# A minibinder against bacterial peptide deformylase

The target, peptide deformylase: MAILAISKLGNPILRQKAVPLTPAEIKKASFQQLIDDMFETMYDEPGIGLAAPQVGRSQQLVVMDCPGEGGFPKTVLINPTIQFYGPEQVEGWEGCLSVDGLRGKVTRPSTVRVTGLDRNAKPFDFEASGLYAVCIQHELDHLIGKLFIDRMTDFSTLTQMDEFQKYWQKEPASVI

The starting binder, 64 residues long: QSLFKFTEEQREELLEILKKFVPEEELKEYRKNSKLLYEAIKEFGKKQGMSAAEFLYMFFFIGI

Modelled complex:
């Protein structure tokens, strides 16, 4: 298993539309190895999601894993499509392995229904909410050449990670 | 789904971040006991109105 190089902001691959996979391509040992290498790369950063363009592959492949309370299961999304966006919005801080050292506030639908193929080229169709829905939308944006900075509406929240950790000790819960 | 498995290096990085929130004697216990560390993260997240996953993402994970 290998740790793959992360494509960084300014690399044109991050702005391309990724290519879908056929079932035959998905079943190849080399593609299954790419999936495993992407998980290991994600864990090493550490991150909770990674899209193939971020490792130099312009293919419609996403890996995600965030165990524990409020997280989501280990997930592979191939040729994914969001079929439905829920009506409610959530604002949250996002960061990206390809946008080094930066965070920003992004508002996204809090629920999505997503379809696609799993790593065995079998169809899936499920609804996600919360952090899971946010992560799905963030990663699928990579497949169409979008970054979280493209989704920001208040650029005063664009913050370096080191500064974030000094001053953003808590977001007061939305008690309102 | 299994709990997130931290490397020794990641575990020490997380403990360094937690210095901002807890006394050193508690850090020593968290260093020895991963279950206790995770329970502490849940509690600190709760104080901030966050799940454990949201807390880790906010303060530890590099990105999505």
């Amino acid at each position: 298993m290998a740790i793959l190089a992360i494509s960084k902001l300014g690399n044109p691959i991050l702005r391309q539309k990724a290519v879908p996979l056929t079932p035959a391509e998905i079943k190849k040992a080399s593609f299954q190895q790419l999936i495993d290498d992407m998980f290991e790369t994600m864990y090493d950063e550490p991150g909770i999601g990674l899209a193939a363009p971020q490792v130099g592959r312009s293919q419609q492949l996403v890996v995600m894993d965030c165990p524990g309370e409020g997280g989501f299961p280990k997930t592979v999304l191939i040729n994914p499509t969001i079929q439905f966006y829920g009506p409610e919005q959530v604002e949250g801080w996002e960061g990206c392995l390809s946008v080094d050292g930066l965070r920003g506030k992004v508002t996204r639908p809090s629920t999505v229904r997503v379809t696609g193929l799993d790593r065995n080229a079998k169809p899936f169709d499920f609804e996600a909410s919360g952090l899971y829905a946010v992560c799905i939308q963030h990663e699928l944006d990579h497949l169409i050449g979008k970054l979280f900075i493209d989704r920001m509406t208040d650029f005063s929240t664009l913050t370096q990670m080191d500064e974030f950790q000094k001053y953003w000790q808590k977001e007061p819960a939305s008690v309102i | 789904q299994s709990l997130f498995k931290f490397t020794e290096e990641q575990r020490e990085e997380l403990l360094e971040i937690l210095k901002k929130f807890v006394p050193e004697e508690e850090l020593k216990e968290y260093r020895k006991n991963s279950k206790l560390l995770y329970e502490a993260i849940k509690e600190f997240g709760k104080k901030q109105g966050m799940s454990a996953a949201e807390f880790l993402y906010m303060f530890f994970f590099i990105g999505i």

The site is a cleft lined by the target's Pro46–Ile48 and Gly95–Leu97 loops and the helix carrying Cys135 and His138. Its Cys66–Gly71 loop and the stretch from Phe164 to Pro172 form the flanks. Every structure and outcome here is an in silico prediction, with binding estimated by a model and never measured. Each step edits the parent sequence, meaning the best design so far, and is compared with it.

## Helix 4 and the binder's two ends

Step 1 puts lysine in place of Ala53 and glutamate in place of Met58, and the design ranks lower. In the parent, Ala53 lies against the target's Gly70 and shares a backbone hydrogen bond with Glu69, while Met58 rests on the target's Phe164. The model cannot place the variant reliably. Either new charge could be responsible, and both edits are dropped.

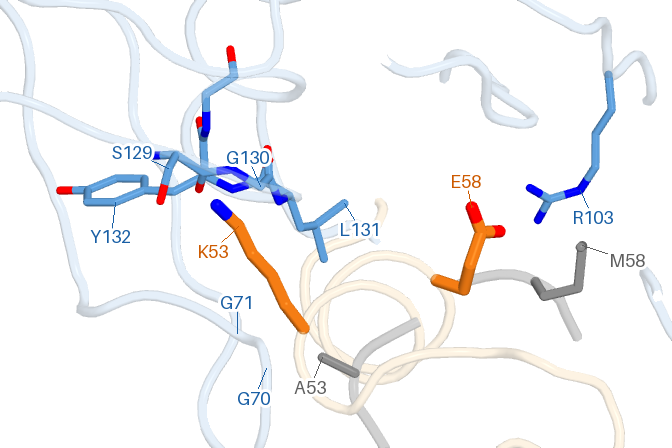
Lys53 and Glu58 near the target's Gly70, Arg103 and Leu131, overlaid on the earlier pose, with old side chains gray, new ones orange and target residues blue. Only one of the repeated predictions is pictured each time, with dashes for its possible hydrogen bonds; only those that persist from model to model count as bonds in the text.

With aspartate in place of Gln1 and histidine in place of Phe59, step 2 makes the modelled interaction stronger. Position 1 has no lasting contact either way. Phe59 lies on the target's Trp168 and Gln169, with a backbone hydrogen bond to Gln165. His59 instead both touches and hydrogen-bonds to Gln169, which also gains a bond to the binder's Met58 backbone. A polar ring plausibly suits that amide, but the edits are not tested apart. Both are kept.

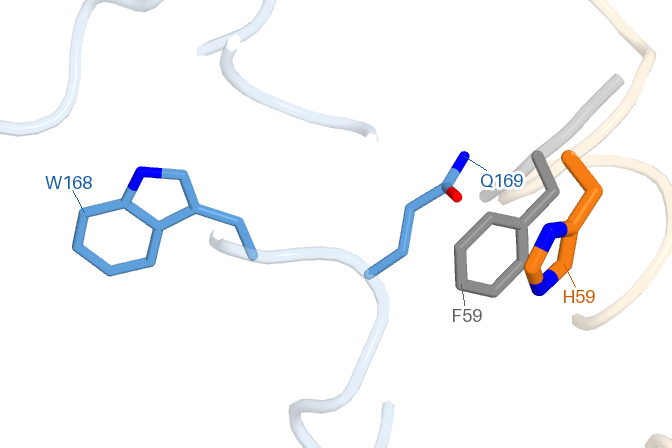
Histidine in place of Phe59, beside the target's Trp168 and Gln169.

Step 3 tries histidine in place of Gln10, in helix 1, and computed binding goes up. Gln10 hydrogen-bonds to the backbone of the target's Tyr43, whereas His10 has no stable partner, so any benefit looks indirect. The binder's Leu3, Phe6 and Ser51 take up contacts along the target's Pro67–Glu69 as its Phe4 and Tyr38 let go of that loop. His10 joins the parent sequence.

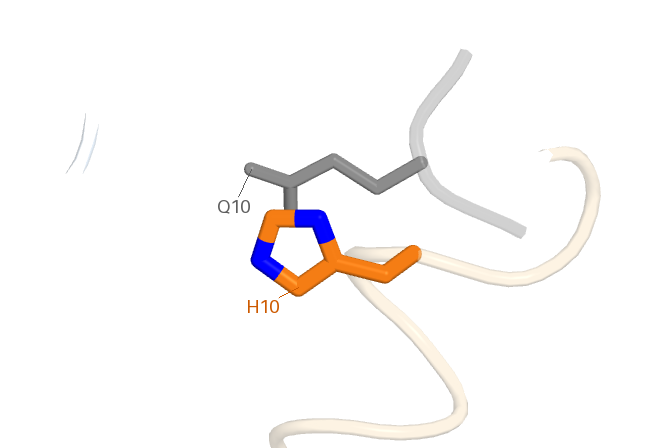
Histidine in place of Gln10, with no target residue close enough to draw.

In step 4, leucine in place of Phe6 and tryptophan in place of Phe61 leave the binder far less likely to bind, by the model. Both phenylalanines touch the target's Pro67, and Phe61 also covers Pro46, Gly47 and Ile48. No dependable pose emerges. Leucine may lose a flat face against proline, or tryptophan may be too bulky, and this pair cannot tell us which.

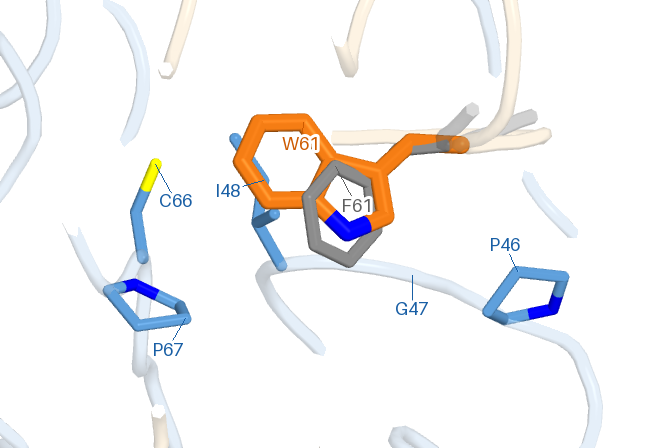
Tryptophan in place of Phe61, near the target's Pro46–Ile48 and Pro67.

Step 5 takes lysine in place of Ala53 alone, and the design ranks far lower. Without a trustworthy pose the reason is an inference: alanine's methyl lets the start of helix 4 approach the target's Gly70 closely, and a long side chain probably obstructs the neighbouring backbone bond to Glu69.

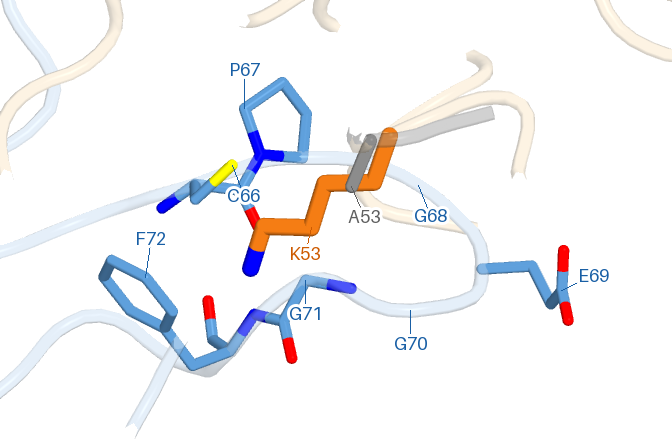
Lysine in place of Ala53, overlaid on the earlier pose by the target's Glu69–Gly71.

## The C-terminal tail and its neighbours

Leucine in place of His59 and threonine in place of Phe61 make up step 6, and computed binding drops sharply. The variant's position is uncertain. Leucine offers the target's Gln169 no polar group, and threonine is small and polar for the surface that Phe61 covers, so either edit could contribute.

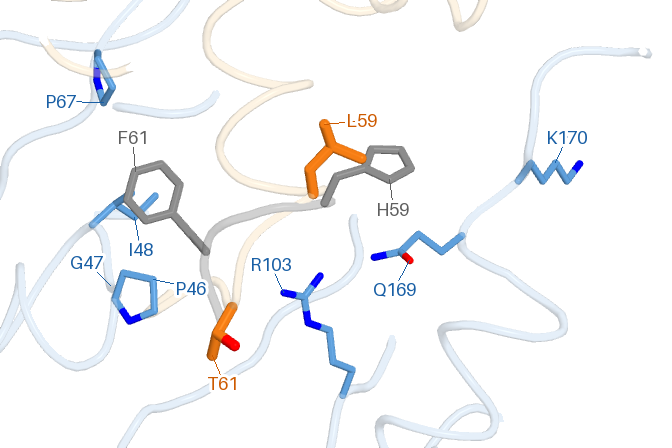
Leu59 and Thr61, overlaid on the earlier pose near the target's Pro46–Ile48, Pro67 and Gln169.

Step 7, asparagine in place of Ile64, is predicted to bind much more weakly. The binder's terminal isoleucine nestles among the target's Ile48, Glu94, Cys135 and His138, its backbone bonded to Gly49 and Gly95. The model finds no convincing placement with asparagine, whose amide is probably costly to bury in a pocket that accepts a branched hydrocarbon.

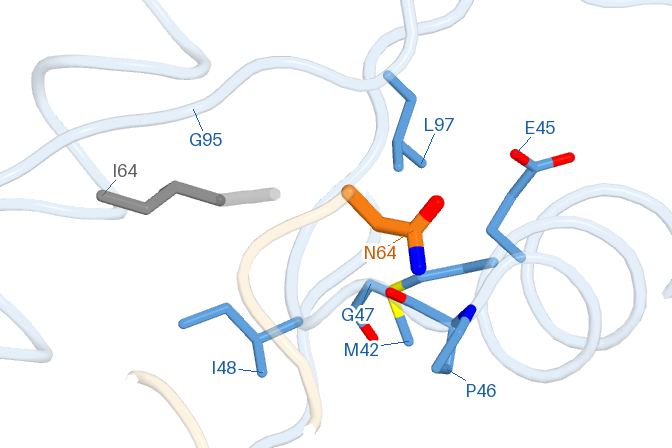
Asparagine in place of Ile64, overlaid on the earlier pose near the target's Gly47, Ile48, Gly95 and Leu97.

## Helix 1 and the flanks

For step 8 the edit is tyrosine in place of Phe6, and the modelled interaction gets far weaker. Tyr6 keeps the contact with the target's Pro67, adds Tyr43 and Pro46, and hydrogen-bonds to the Gly47 backbone. These contacts do not explain the loss, and they show that touching more of the target need not improve a prediction.

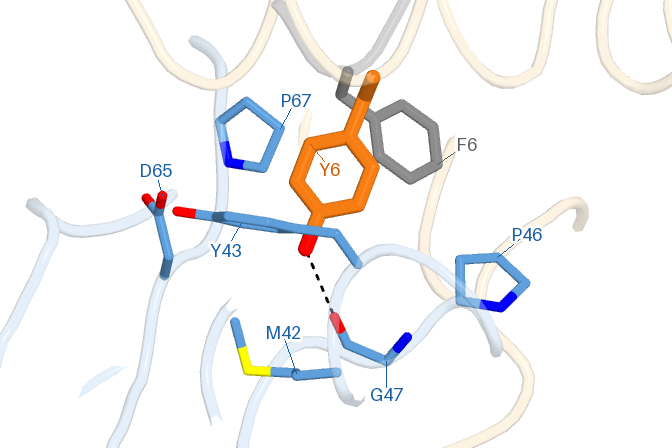
Tyrosine in place of Phe6, among the target's Tyr43, Pro46, Gly47 and Pro67.

Step 9 puts tyrosine in place of Phe21, and the binder is predicted to bind more tightly. The ring moves from the target's Pro172 to Lys170, and the binder's Met50 now lies against both. A hydroxyl may suit this more polar edge, although no hydrogen bond to it appears. Tyr21 is carried forward.

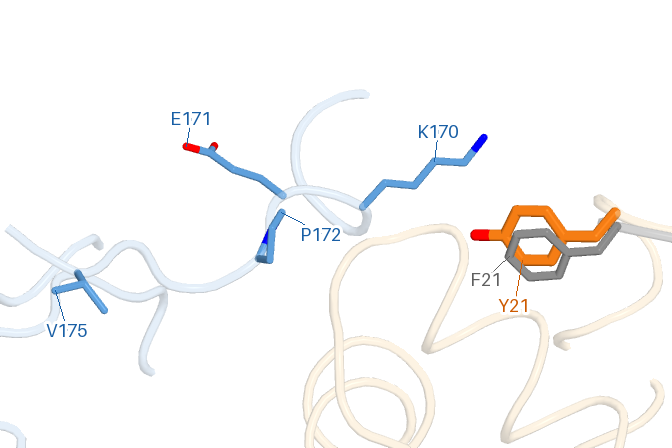
Tyrosine in place of Phe21, beside the target's Lys170–Pro172.

Glutamate in place of Met58, on its own in step 10, ranks far lower. In this parent, Met58 lies among the target's Trp93, Phe164 and Gln169. Glu58 keeps the latter two and adds a backbone bond to Arg103, but loses Trp93. The binder's Tyr57 also loses its bond to Trp93, its Met50 leaves Pro172, and its Tyr21 slips from Lys170 to Pro172. A carboxylate is probably a poor substitute for methionine between aromatic rings.

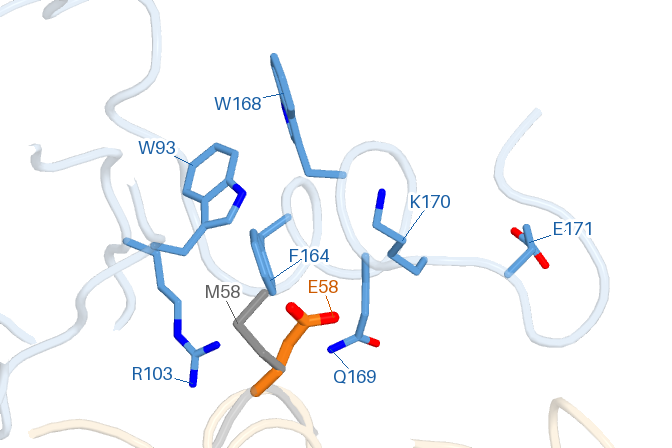
Glutamate in place of Met58, near the target's Trp93, Arg103, Phe164 and Gln169.

Step 11 brings lysine in place of Ala53 to the parent carrying Tyr21, and computed binding falls steeply. Again there is no reliable pose, consistent with too little room against the target's Gly70. The negative charge of nearby Glu69 does not seem to compensate.

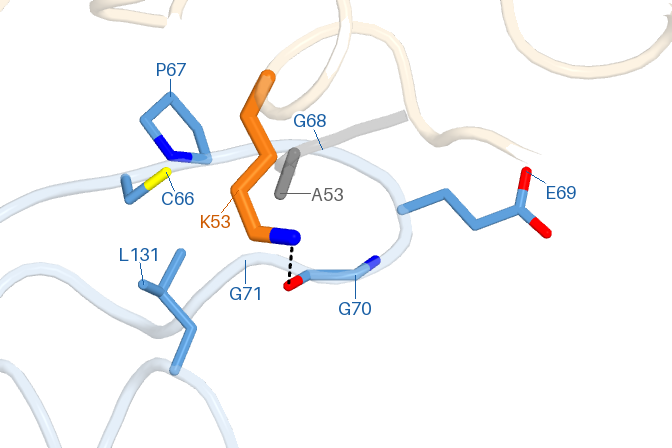
Lysine in place of Ala53, beside the target's Glu69, Gly70 and Leu131.

With arginine in place of Glu13, step 12 is much less likely to bind, by the model. Glu13 has no regular target partner, Arg13 only grazes the target's Pro46, and the binder's Met50 loses the target's Lys170. So little changes that the drop is hard to explain, though reversing a charge might unsettle helix 1.

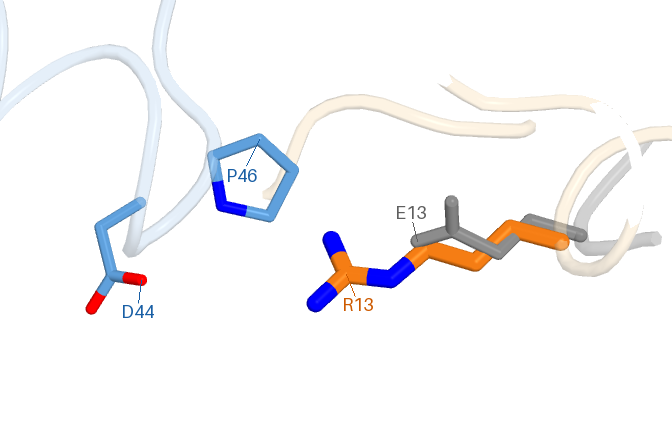
Arginine in place of Glu13, near the target's Asp44 and Pro46.

## The cleft and the Pro67 loop

Step 13 has lysine in place of Tyr57, and the modelled interaction weakens greatly. Tyr57 leans on the target's Ile48 and hydrogen-bonds to the backbones of Trp93 and Gly95, while its own backbone bonds to Arg103. Lys57 retains only the Trp93 bond and touches Leu131, and the binder's Ile62 loses the target's Glu45. A flexible cation apparently cannot replace a rigid ring with a polar tip here.

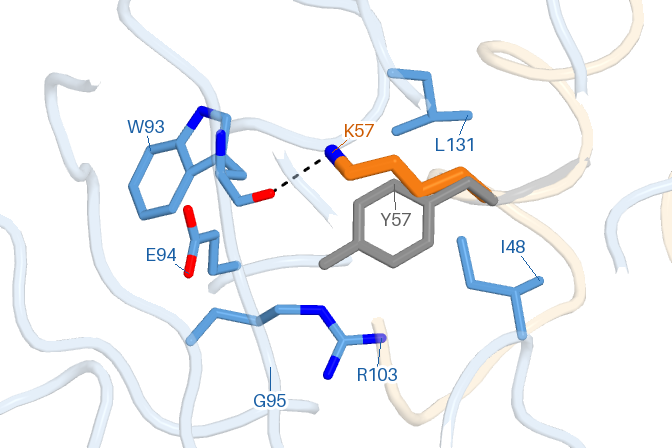
Lysine in place of Tyr57, among the target's Ile48, Trp93, Gly95 and Leu131.

Serine in place of Leu3, in step 14, sends computed binding far down. Leu3 rests on the target's Gly68, whereas Ser3 merely brushes Gly68 and Glu69. The binder's Tyr38 and Ile62 gain hydrogen bonds, but its Met50 and Met58 lose packing on the opposite flank. Leucine's bulk may help hold the whole binder in position.

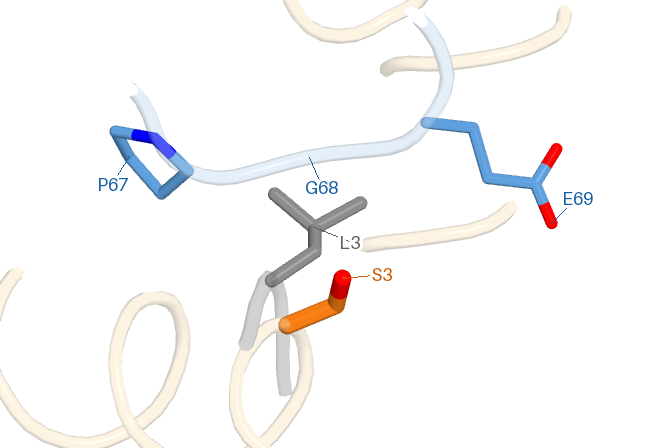
Serine in place of Leu3, next to the target's Pro67–Glu69.

Step 15 tries arginine in place of Ser2, and the ranking is essentially unchanged. Ser2 touches the target's Pro67 and bonds to the Gly68 backbone. Arg2 trades these for a salt bridge to Asp65 and a bond to the Phe72 backbone, apparently an even exchange. The parent keeps serine.

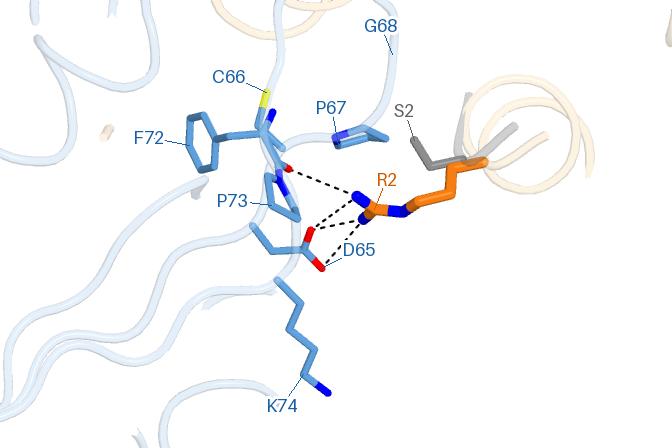
Arginine in place of Ser2, near the target's Asp65, Pro67, Gly68 and Phe72.

In step 16, leucine in place of Phe61 is predicted to bind far more weakly. The model cannot settle on a pose, so hydrophobicity alone seems insufficient. Phenylalanine's size and flat shape probably let it span the target's Pro46–Ile48 and Pro67, which also fits the results for designs carrying tryptophan or threonine here.

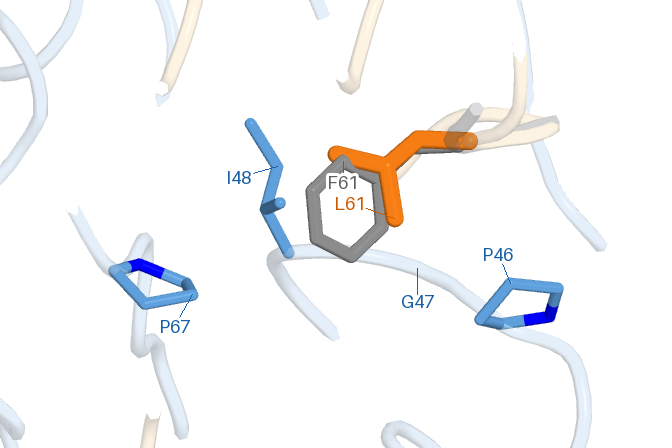
Leucine in place of Phe61, by the target's Pro46–Ile48 and Pro67.

Step 17 combines glycine in place of Phe60 with leucine in place of Ile64, and ranks far lower. No secure pose results. Glycine removes the ring lying on the target's Pro46 and may loosen helix 4, while leucine branches differently in the pocket by Cys135 and His138. Their effects cannot be separated.

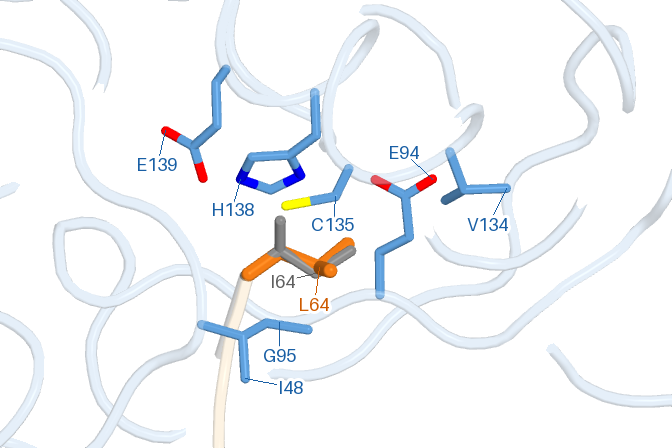
Leucine in place of Ile64, among the target's Ile48, Val134, Cys135 and His138.

## What this target wants

The best design comes from step 9. It carries Asp1, His10, Tyr21 and His59, ranks far above the start and has a confidently predicted interface.

Its sequence: DSLFKFTEEHREELLEILKKYVPEEELKEYRKNSKLLYEAIKEFGKKQGMSAAEFLYMHFFIGI

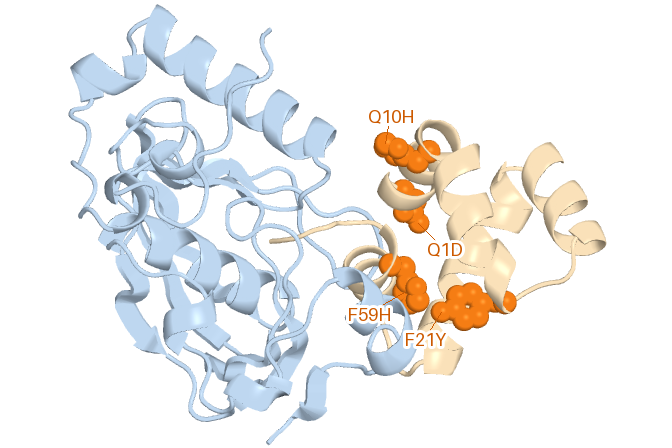
The final complex, target pale blue and binder pale orange, with side chains that differ from the start as orange spheres.

The predictions favor a hydrophobic tail whose backbone, from Ile62 to Ile64, hydrogen-bonds into the cleft. They favor branched, nonpolar isoleucine at 64 and the ring of phenylalanine at 61. Helix 4 does best with a small alanine at 53, tyrosine's ring and hydroxyl at 57, and uncharged methionine at 58.

On the flanks, the model prefers the binder's Leu3 and Phe6 against the target's Pro67 loop, and its Tyr21 beside the target's Lys170. Histidine is favored at 10, seemingly indirectly, and at 59, where it is supported only together with Asp1. Position 2 accepts serine or arginine.

The predictions argue against lysine at 53 or 57, glutamate at 58, asparagine at 64, smaller side chains at 3 or 61, a hydroxyl on Phe6 and arginine at 13.